# Reading a nanobody's interface with a STAS domain

The target, a STAS domain-containing protein from Cellulomonas: MSAHDETLDDSPGGQLLVDDADPTTLVATGEIDVFVVEGLAEHVGAPRTDTGRRLAAEGVRTVDVSGAEYVDSGFIGLVASLAAAAAPDRVRVRGASGQVSDVLTLTGLDSLVELV

The starting nanobody: EVQLVESGGGLVQTGGSLRLSCTASGSTSGTLVIGWYRQVPGTQYELVAGILILDIIEYEDSVKGRFTISRDNAKNTLYLQMNSLKPEDTGMYYCAGLYRGDGGWSWGQGTQVTVSS

The two are predicted to dock like this:
């Protein structure tokens, strides 16, 4: 494990934001790891472990992953939390393919959400 | 299909404790989410405590440290231990789950919890 200096890396990576034009949709692009999820948590003003529940309370019901190339367990936990908090509504995951689709299947999230 | 039956609700004074139980019957293999939801009249359902995929356990902020969710898989039973109860915990508590192979959420009929001052 290498030590890192305090300089932040500015390069664009993954992004996870509620869509300004449709506030019921969370949009994921690029590579979504725990650090991207933590950035969303900071933006909504909630701990990472509460972010899904907070988003459900604000009306989020769709997660658009059509632009996502990679997700990890942090993202899966976020969506599972959102889906549980949205009950009895079903959360929709739009545009899953490749690695993202494989991870949804492996974790069982494909049965918890509606794939569209 | 899965049927869920809650029990253990009742009237209790502030500071008291209750233990809710939810027994599942039917095809319970492949549980994806199982949890306790509550409804204060005129509001949406609120997840109180849940056991999600990947064994993620979640609690609503106001119950953290006071409520504990657990399950006994041999008995197909989910529990909610509710300690240090407050009047704002009053509501109808529902057990709900989503099971692999089912078409949607399964809900119990609910059990009333009333906390008096």
């Amino acid at each position: 494990m290498s030590a890192h200096d305090e300089t932040l890396d500015d390069s664009p990576g993954g992004q996870l934001l509620v869509d300004d034009a449709d506030p019921t949709t969370l949009v994921a692009t690029g590579e979504i790891d725990v650090f991207v999820v933590e950035g969303l948590a900071e933006h909504v003003g909630a701990p990472r472990t509460d972010t899904g529940r907070r988003l459900a309370a604000e009306g989020v019901r769709t997660v658009d992953v059509s632009g996502a190339e990679y997700v990890d367990s942090g993202f899966i936990g976020l969506v599972a939390s959102l889906a549980a908090a949205a009950a009895p509504d079903r959360v929709r995951v739009r545009g899953a393919s490749g690695q993202v689709s494989d991870v949804l299947t492996l974790t069982g999230l494909d049965s918890l959400v509606e794939l569209v | 299909e899965v049927q869920l039956v809650e029990s253990g609700g009742g009237l209790v004074q502030t500071g008291g404790s209750l233990r809710l139980s939810c027994t599942a019957s039917g095809s319970t293999s492949g549980t994806l989410v199982i949890g306790w939801y509550r409804q204060v009249p005129g509001t949406q359902y609120e997840l109180v405590a849940g056991i999600l995929i990947l064994d993620i356990i979640e609690y609503e902020d106001s119950v953290k440290g006071r409520f504990t969710i657990s399950r006994d898989n041999a008995k197909n039973t989910l529990y909610l231990q509710m300690n240090s109860l407050k009047p704002e915990d009053t509501g109808m508590y529902y057990c709900a789950g989503l099971y692999r192979g089912d078409g949607g959420w399964s809900w119990g009929q609910g059990t009333q919890v009333t906390v008096s001052s």

The site was largely helical. Target Ala80, Ala84, Ala87, Pro88, Leu109 and Leu112 formed a nonpolar surface, with Ser81 and Ser111 offering hydrogen bonds and Asp50 and Arg53 forming a charged edge. The binder met it with its CDR loops and part of its framework. Residues are numbered sequentially along each chain, not by an antibody scheme.

All structures and binding outcomes here were predicted by computer, and none was measured. Each trial made a change to the best design so far, the incumbent, and only changes that came out ahead were carried forward.

## The CDR3 loop

Trial 1 made the change D102S at binder Asp102, which had no lasting contact with the target. The variant came out level in the prediction. Serine found no partner either, suggesting that this charge mattered little.

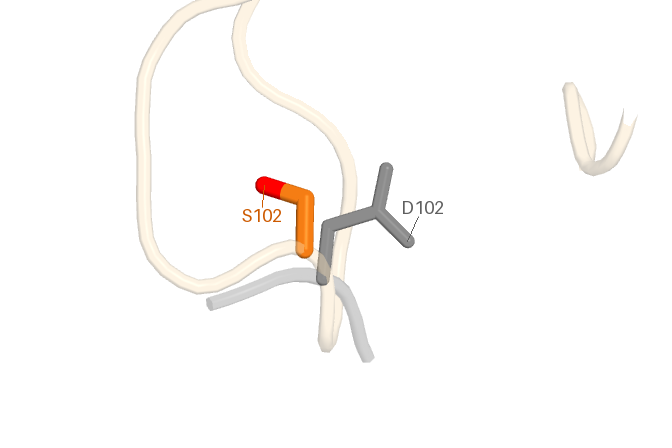
D102S, with the old side chain gray and the new one orange; target residues, blue in close-ups, are too distant to be drawn. Here and below, any dashes link polar atoms that lie close in one sampled model; the text counts only contacts that most of the models share.

Trial 2, G104E, gave a side chain to binder Gly104, which only grazed target Arg90. It came out far ahead in the prediction and became the incumbent. Glu104 also only grazed Arg90, so the contacts did not explain the gain. Longer-range charge attraction or a less flexible loop may have contributed.

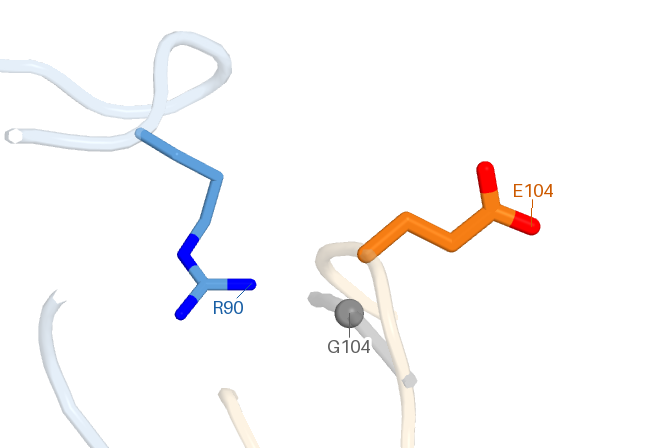
G104E beside target Arg90.

## CDR2 and CDR3 along the target's helices

In trial 3, L54F enlarged binder Leu54, which rested against target Thr107. The prediction put it far behind. Phe54 reached target Ile76 as well as Thr107, but neighboring binder Ile53 lost target Leu109. The ring may have gained its contact at the expense of the loop's fit.

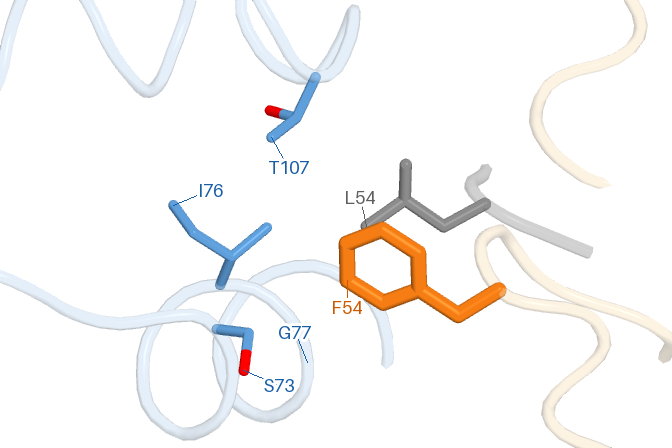
L54F with target Ser73, Ile76, Gly77 and Thr107.

Binder Arg100 hydrogen-bonded to target Ser111, and trial 4 reversed its charge with R100E. This variant came out far behind. The binder adopted a different pose, with Glu100 in a salt bridge to target Arg48. That pairing apparently could not make up for leaving the original arrangement.

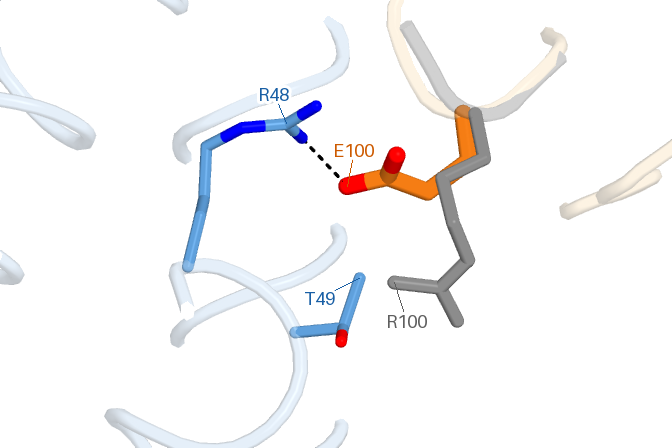
R100E near target Arg48 and Thr49, with the old binder laid onto the new pose.

Trial 5, R100F, replaced the same partner of target Ser111 with an aromatic ring. It fell far behind in the prediction. The binder could not be placed reliably, leaving no new contacts to read. Phenylalanine lacks arginine's charge and hydrogen-bond donors, and either loss may have mattered.

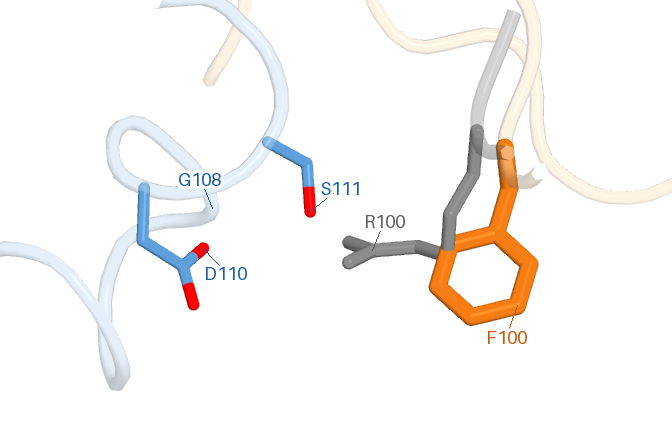
R100F laid onto the earlier pose, near target Gly108, Asp110 and Ser111.

Binder Leu52 lay across target Ala80, Ser81 and Ala84 when trial 6 introduced L52F. The variant finished far behind the incumbent. No trustworthy binding arrangement emerged, possibly because a rigid ring could not settle against this closely approached helix.

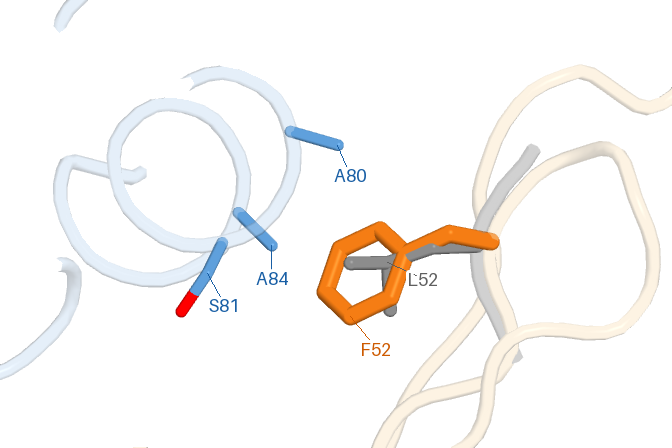
L52F laid onto the earlier pose, beside target Ala80, Ser81 and Ala84.

Trial 7, L52N, offered those same target residues a polar amide in place of leucine. It too came out far behind, with its placement uncertain. Together, the two variants suggested that position 52 needed both leucine's shape and its nonpolar character.

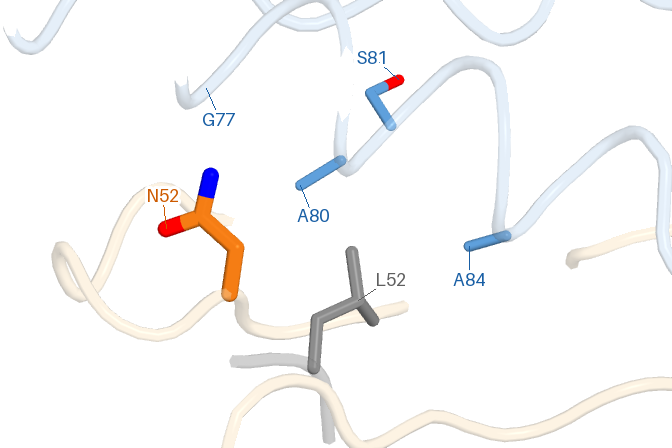
L52N with target Gly77, Ala80, Ser81 and Ala84.

In trial 8, I56Q replaced binder Ile56, which brushed target Gly77. The prediction was about even, and the incumbent stayed. Gln56 lay against Gly77 and hydrogen-bonded to its backbone, while binder Glu58 gained a salt bridge to target Arg53. These polar contacts may only have repaid the cost of shedding water.

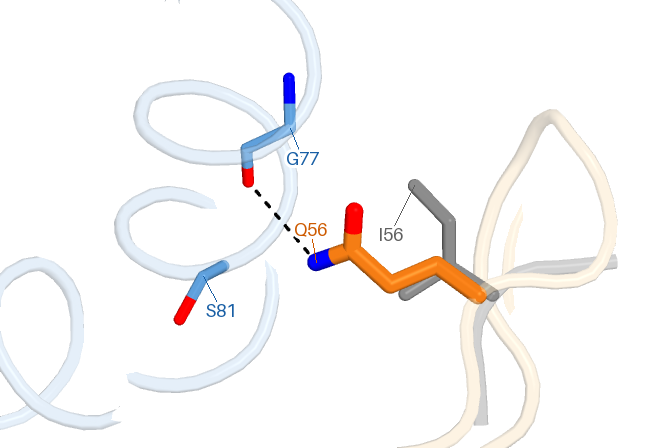
I56Q beside target Gly77 and Ser81.

Trial 9, I53V, removed one carbon from binder Ile53, which nestled among target Ala80, Leu109 and Leu112. The variant came out far behind. Valine only skimmed target Ala80, Thr107 and Leu109, so it was probably too short to fill this nonpolar space.

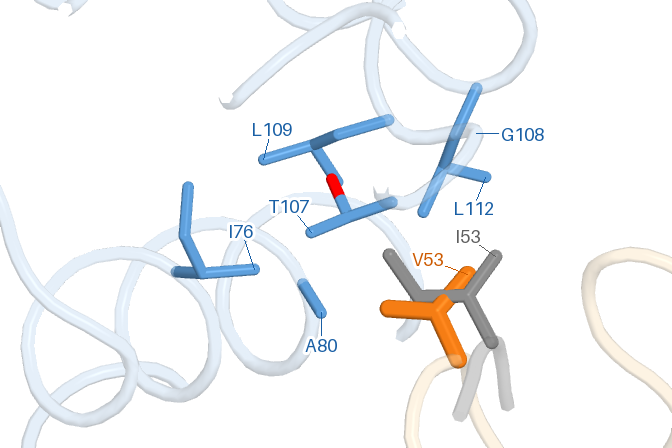
I53V among target residues including Ala80, Thr107, Leu109 and Leu112.

Binder Trp105 covered target Ala84, Ala87 and Pro88 and hydrogen-bonded to the backbone of target Asp89. Trial 10 tested W105F, which landed far behind in the prediction. Phe105 retained only Ala87. Its smaller ring lacks tryptophan's NH donor, and both the lost packing and the lost bond may have counted.

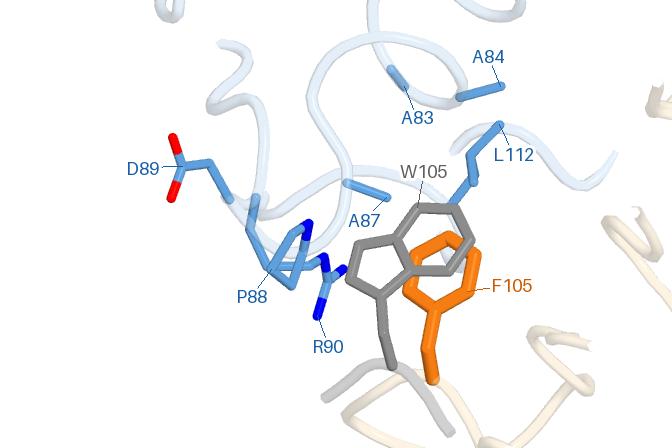
W105F with target residues including Ala84, Ala87, Pro88 and Asp89.

Trial 11, R100L, put leucine where binder Arg100 bonded to target Ser111. The result was far behind, and the binder's position could not be settled. With acidic, aromatic and aliphatic replacements all trailing, arginine's reach, charge or hydrogen bonding seemed important.

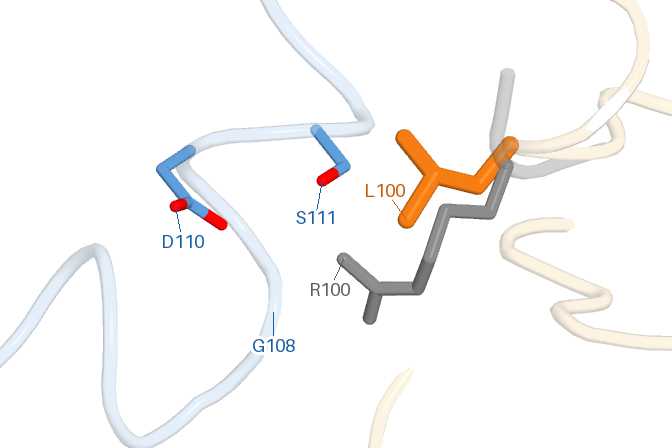
R100L laid onto the earlier pose, near target Gly108, Asp110 and Ser111.

## The charged edge and CDR1

In trial 12, E58Q neutralized binder Glu58, which touched and hydrogen-bonded to target Ser81. It came out roughly level and was not kept. Gln58 bonded to target Ser81, Asp50 and the Thr49 backbone. Binder Leu47 also gained contact with target Ala85, and binder Glu60 with target Arg53. The richer network evidently offered no net advantage.

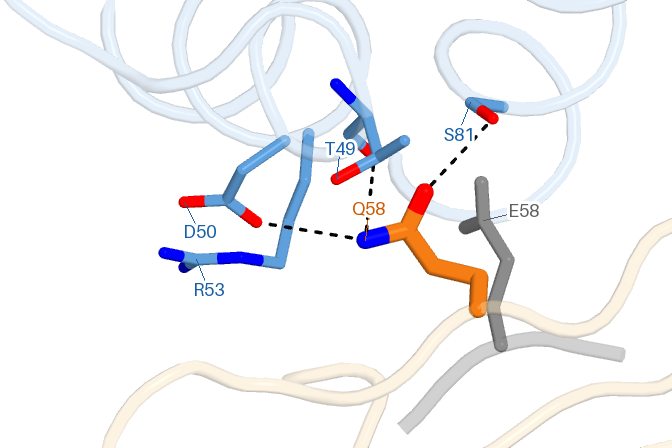
E58Q with target Thr49, Asp50, Arg53 and Ser81.

Trial 13, E58D, shortened the same partner of target Ser81 while preserving its charge. The prediction placed it ahead, and Asp58 joined Glu104 in the incumbent. Aspartate kept the Ser81 hydrogen bond and formed a salt bridge with target Arg53, while binder Leu47 reached target Ala85. Similar gains had appeared separately in the level trials 8 and 12, so the shorter side chain's fit may have made the difference.

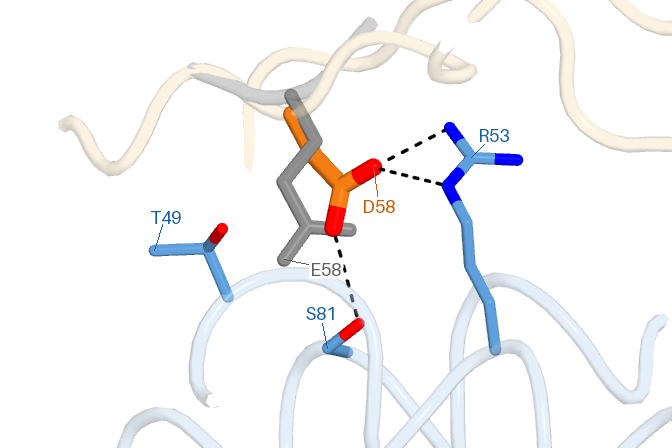
E58D with target Thr49, Arg53 and Ser81.

Trial 14 made the change I34M at binder Ile34, a CDR1 residue without a steady target partner. The variant came out behind. Met34 had no partner either, but binder Leu32 lost target Leu112, and binder Arg100 and Trp105 lost their hydrogen bonds to the target. Ile34 may have supported the loops from within the nanobody.

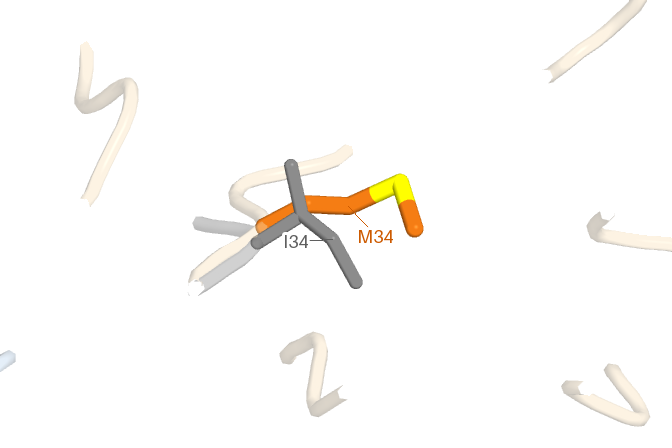
I34M, with no target residue close enough to be drawn.

Binder Tyr59 lightly touched target Asp50 and Arg53, and trial 15 replaced it through Y59E. This fell behind in the prediction. Glu59 made the same faint contacts, while binder Trp105 lost its bond to the target Asp89 backbone. The local contacts gave no clear explanation, although repulsion from Asp50 was possible.

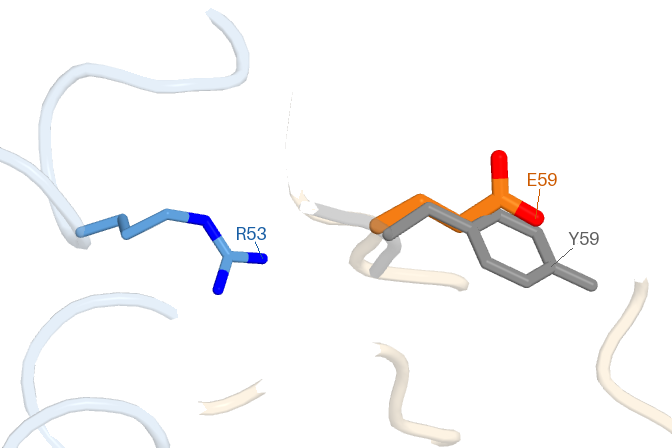
Y59E beside target Arg53.

## Around target Leu112

Trial 16, I53Y, put a large ring where binder Ile53 met target Ala80, Leu109 and Leu112. It came out far behind. Tyr53 lay against target Ile76 and Thr107 instead. Binder Leu52 lost target Ala80 and Ala84, binder Leu32 traded target Leu112 for Gly108, and binder Asp58 approached the like-charged target Asp50. Taken with valine, tyrosine suggested a space closely matched to isoleucine.

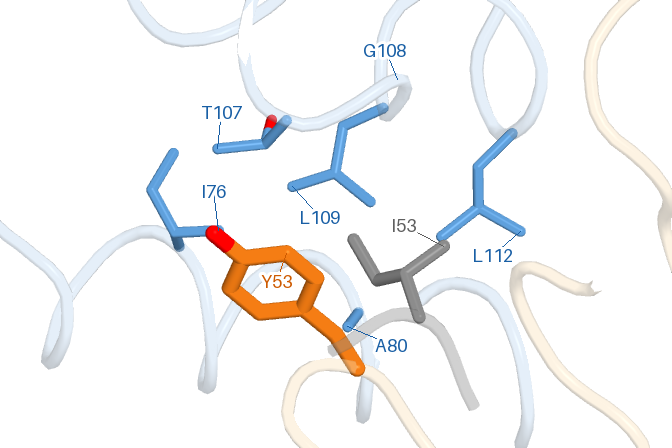
I53Y among target residues including Ile76, Ala80, Thr107, Leu109 and Leu112.

In trial 17, V33G removed the side chain with which binder Val33 leaned on target Leu112. The prediction left it far behind. Glycine scarcely reached Leu112, and binder Leu32, Leu98 and Arg100 lost their contacts with target Leu112, Arg90 and Ser111, respectively. A cavity or a looser CDR1 could have caused this wider disruption.

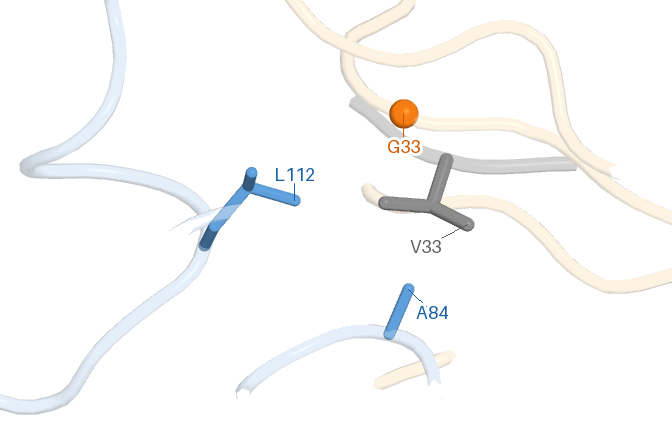
V33G with target Ala84 and Leu112.

Binder Leu98 sat against target Arg90 and Leu112, and trial 18 enlarged it with L98F. The variant came out ahead and became the incumbent. Phe98 kept both partners, while binder Leu32 gained target Gly108 and binder Leu54 gained target Ile76. Binder Trp105 lost its bond to the target Asp89 backbone, but fuller packing probably outweighed that loss.

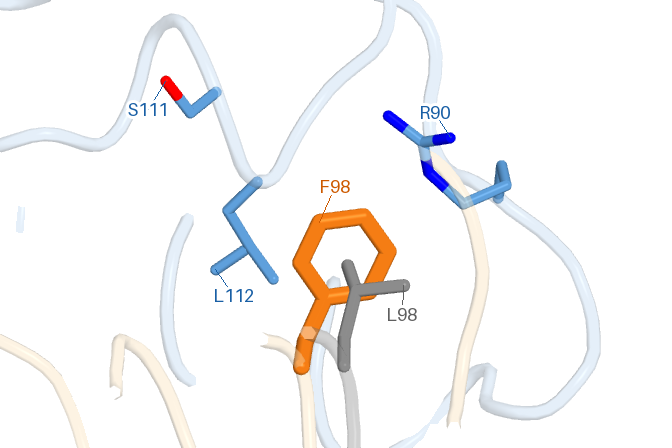
L98F with target Arg90, Ser111 and Leu112.

Trial 19, V33Y, enlarged binder Val33, another partner of target Leu112. It ended far behind in the prediction. Tyr33 contacted target Ala84 instead. Around target Arg53, binder Leu47 lost a backbone hydrogen bond and Glu60 its packing, while binder Tyr59 gained a backbone hydrogen bond and Asp61 a salt bridge. The ring may have shifted the binder, and with glycine also trailing, valine's size seemed well suited.

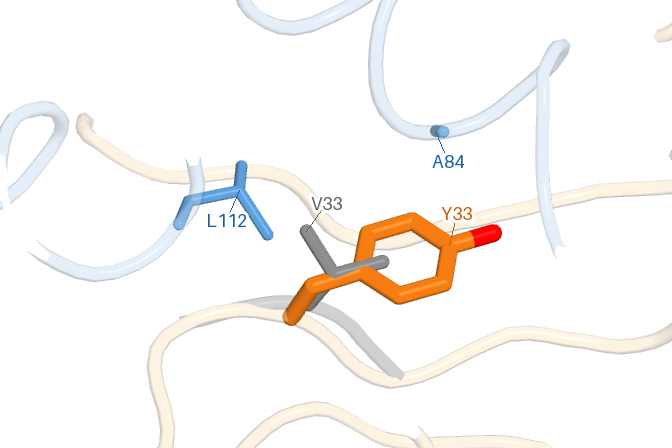
V33Y with target Ala84 and Leu112.

## The interface as a whole

The best design carried G104E, E58D and L98F, and came out far ahead of the start, with a confidently predicted interface.

Its sequence: EVQLVESGGGLVQTGGSLRLSCTASGSTSGTLVIGWYRQVPGTQYELVAGILILDIIDYEDSVKGRFTISRDNAKNTLYLQMNSLKPEDTGMYYCAGFYRGDGEWSWGQGTQVTVSS

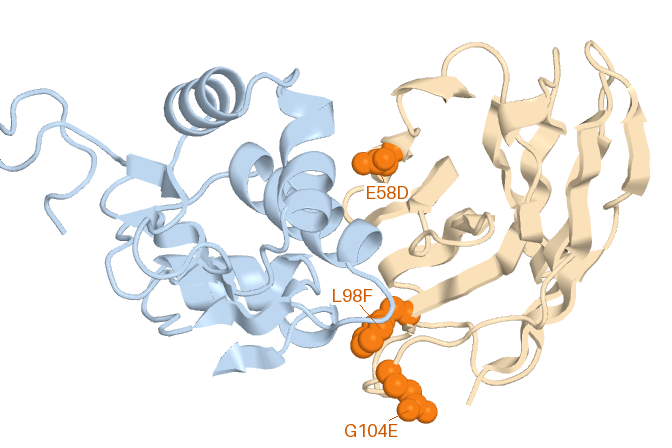
The whole final complex, with the target pale blue, the binder pale orange and the side chains that differ from the start as orange spheres.

The predictions favored closely fitted nonpolar side chains at the center: binder Leu52 and Ile53 over target Ala80 and its neighbors, binder Val33 and Phe98 against target Leu112, and binder Trp105 across target Ala84, Ala87 and Pro88. Binder Tyr37, Leu47 and Trp107 added framework contacts but were never varied.

Around that center, the predictions favored a short acid at binder position 58, linking target Arg53 and Ser81, and glutamate over glycine at binder position 104, for reasons the contacts left open. They also favored keeping binder Arg100, although its bond to target Ser111 was not among the final design's contacts.

The changes to avoid, by these predictions, were aromatic rings at binder positions 33, 52, 53 and 54, smaller side chains at 33, 53 and 105, and a polar amide at 52. Methionine at 34 and glutamate at 59 were also disfavored, despite making little or no direct contact with the target.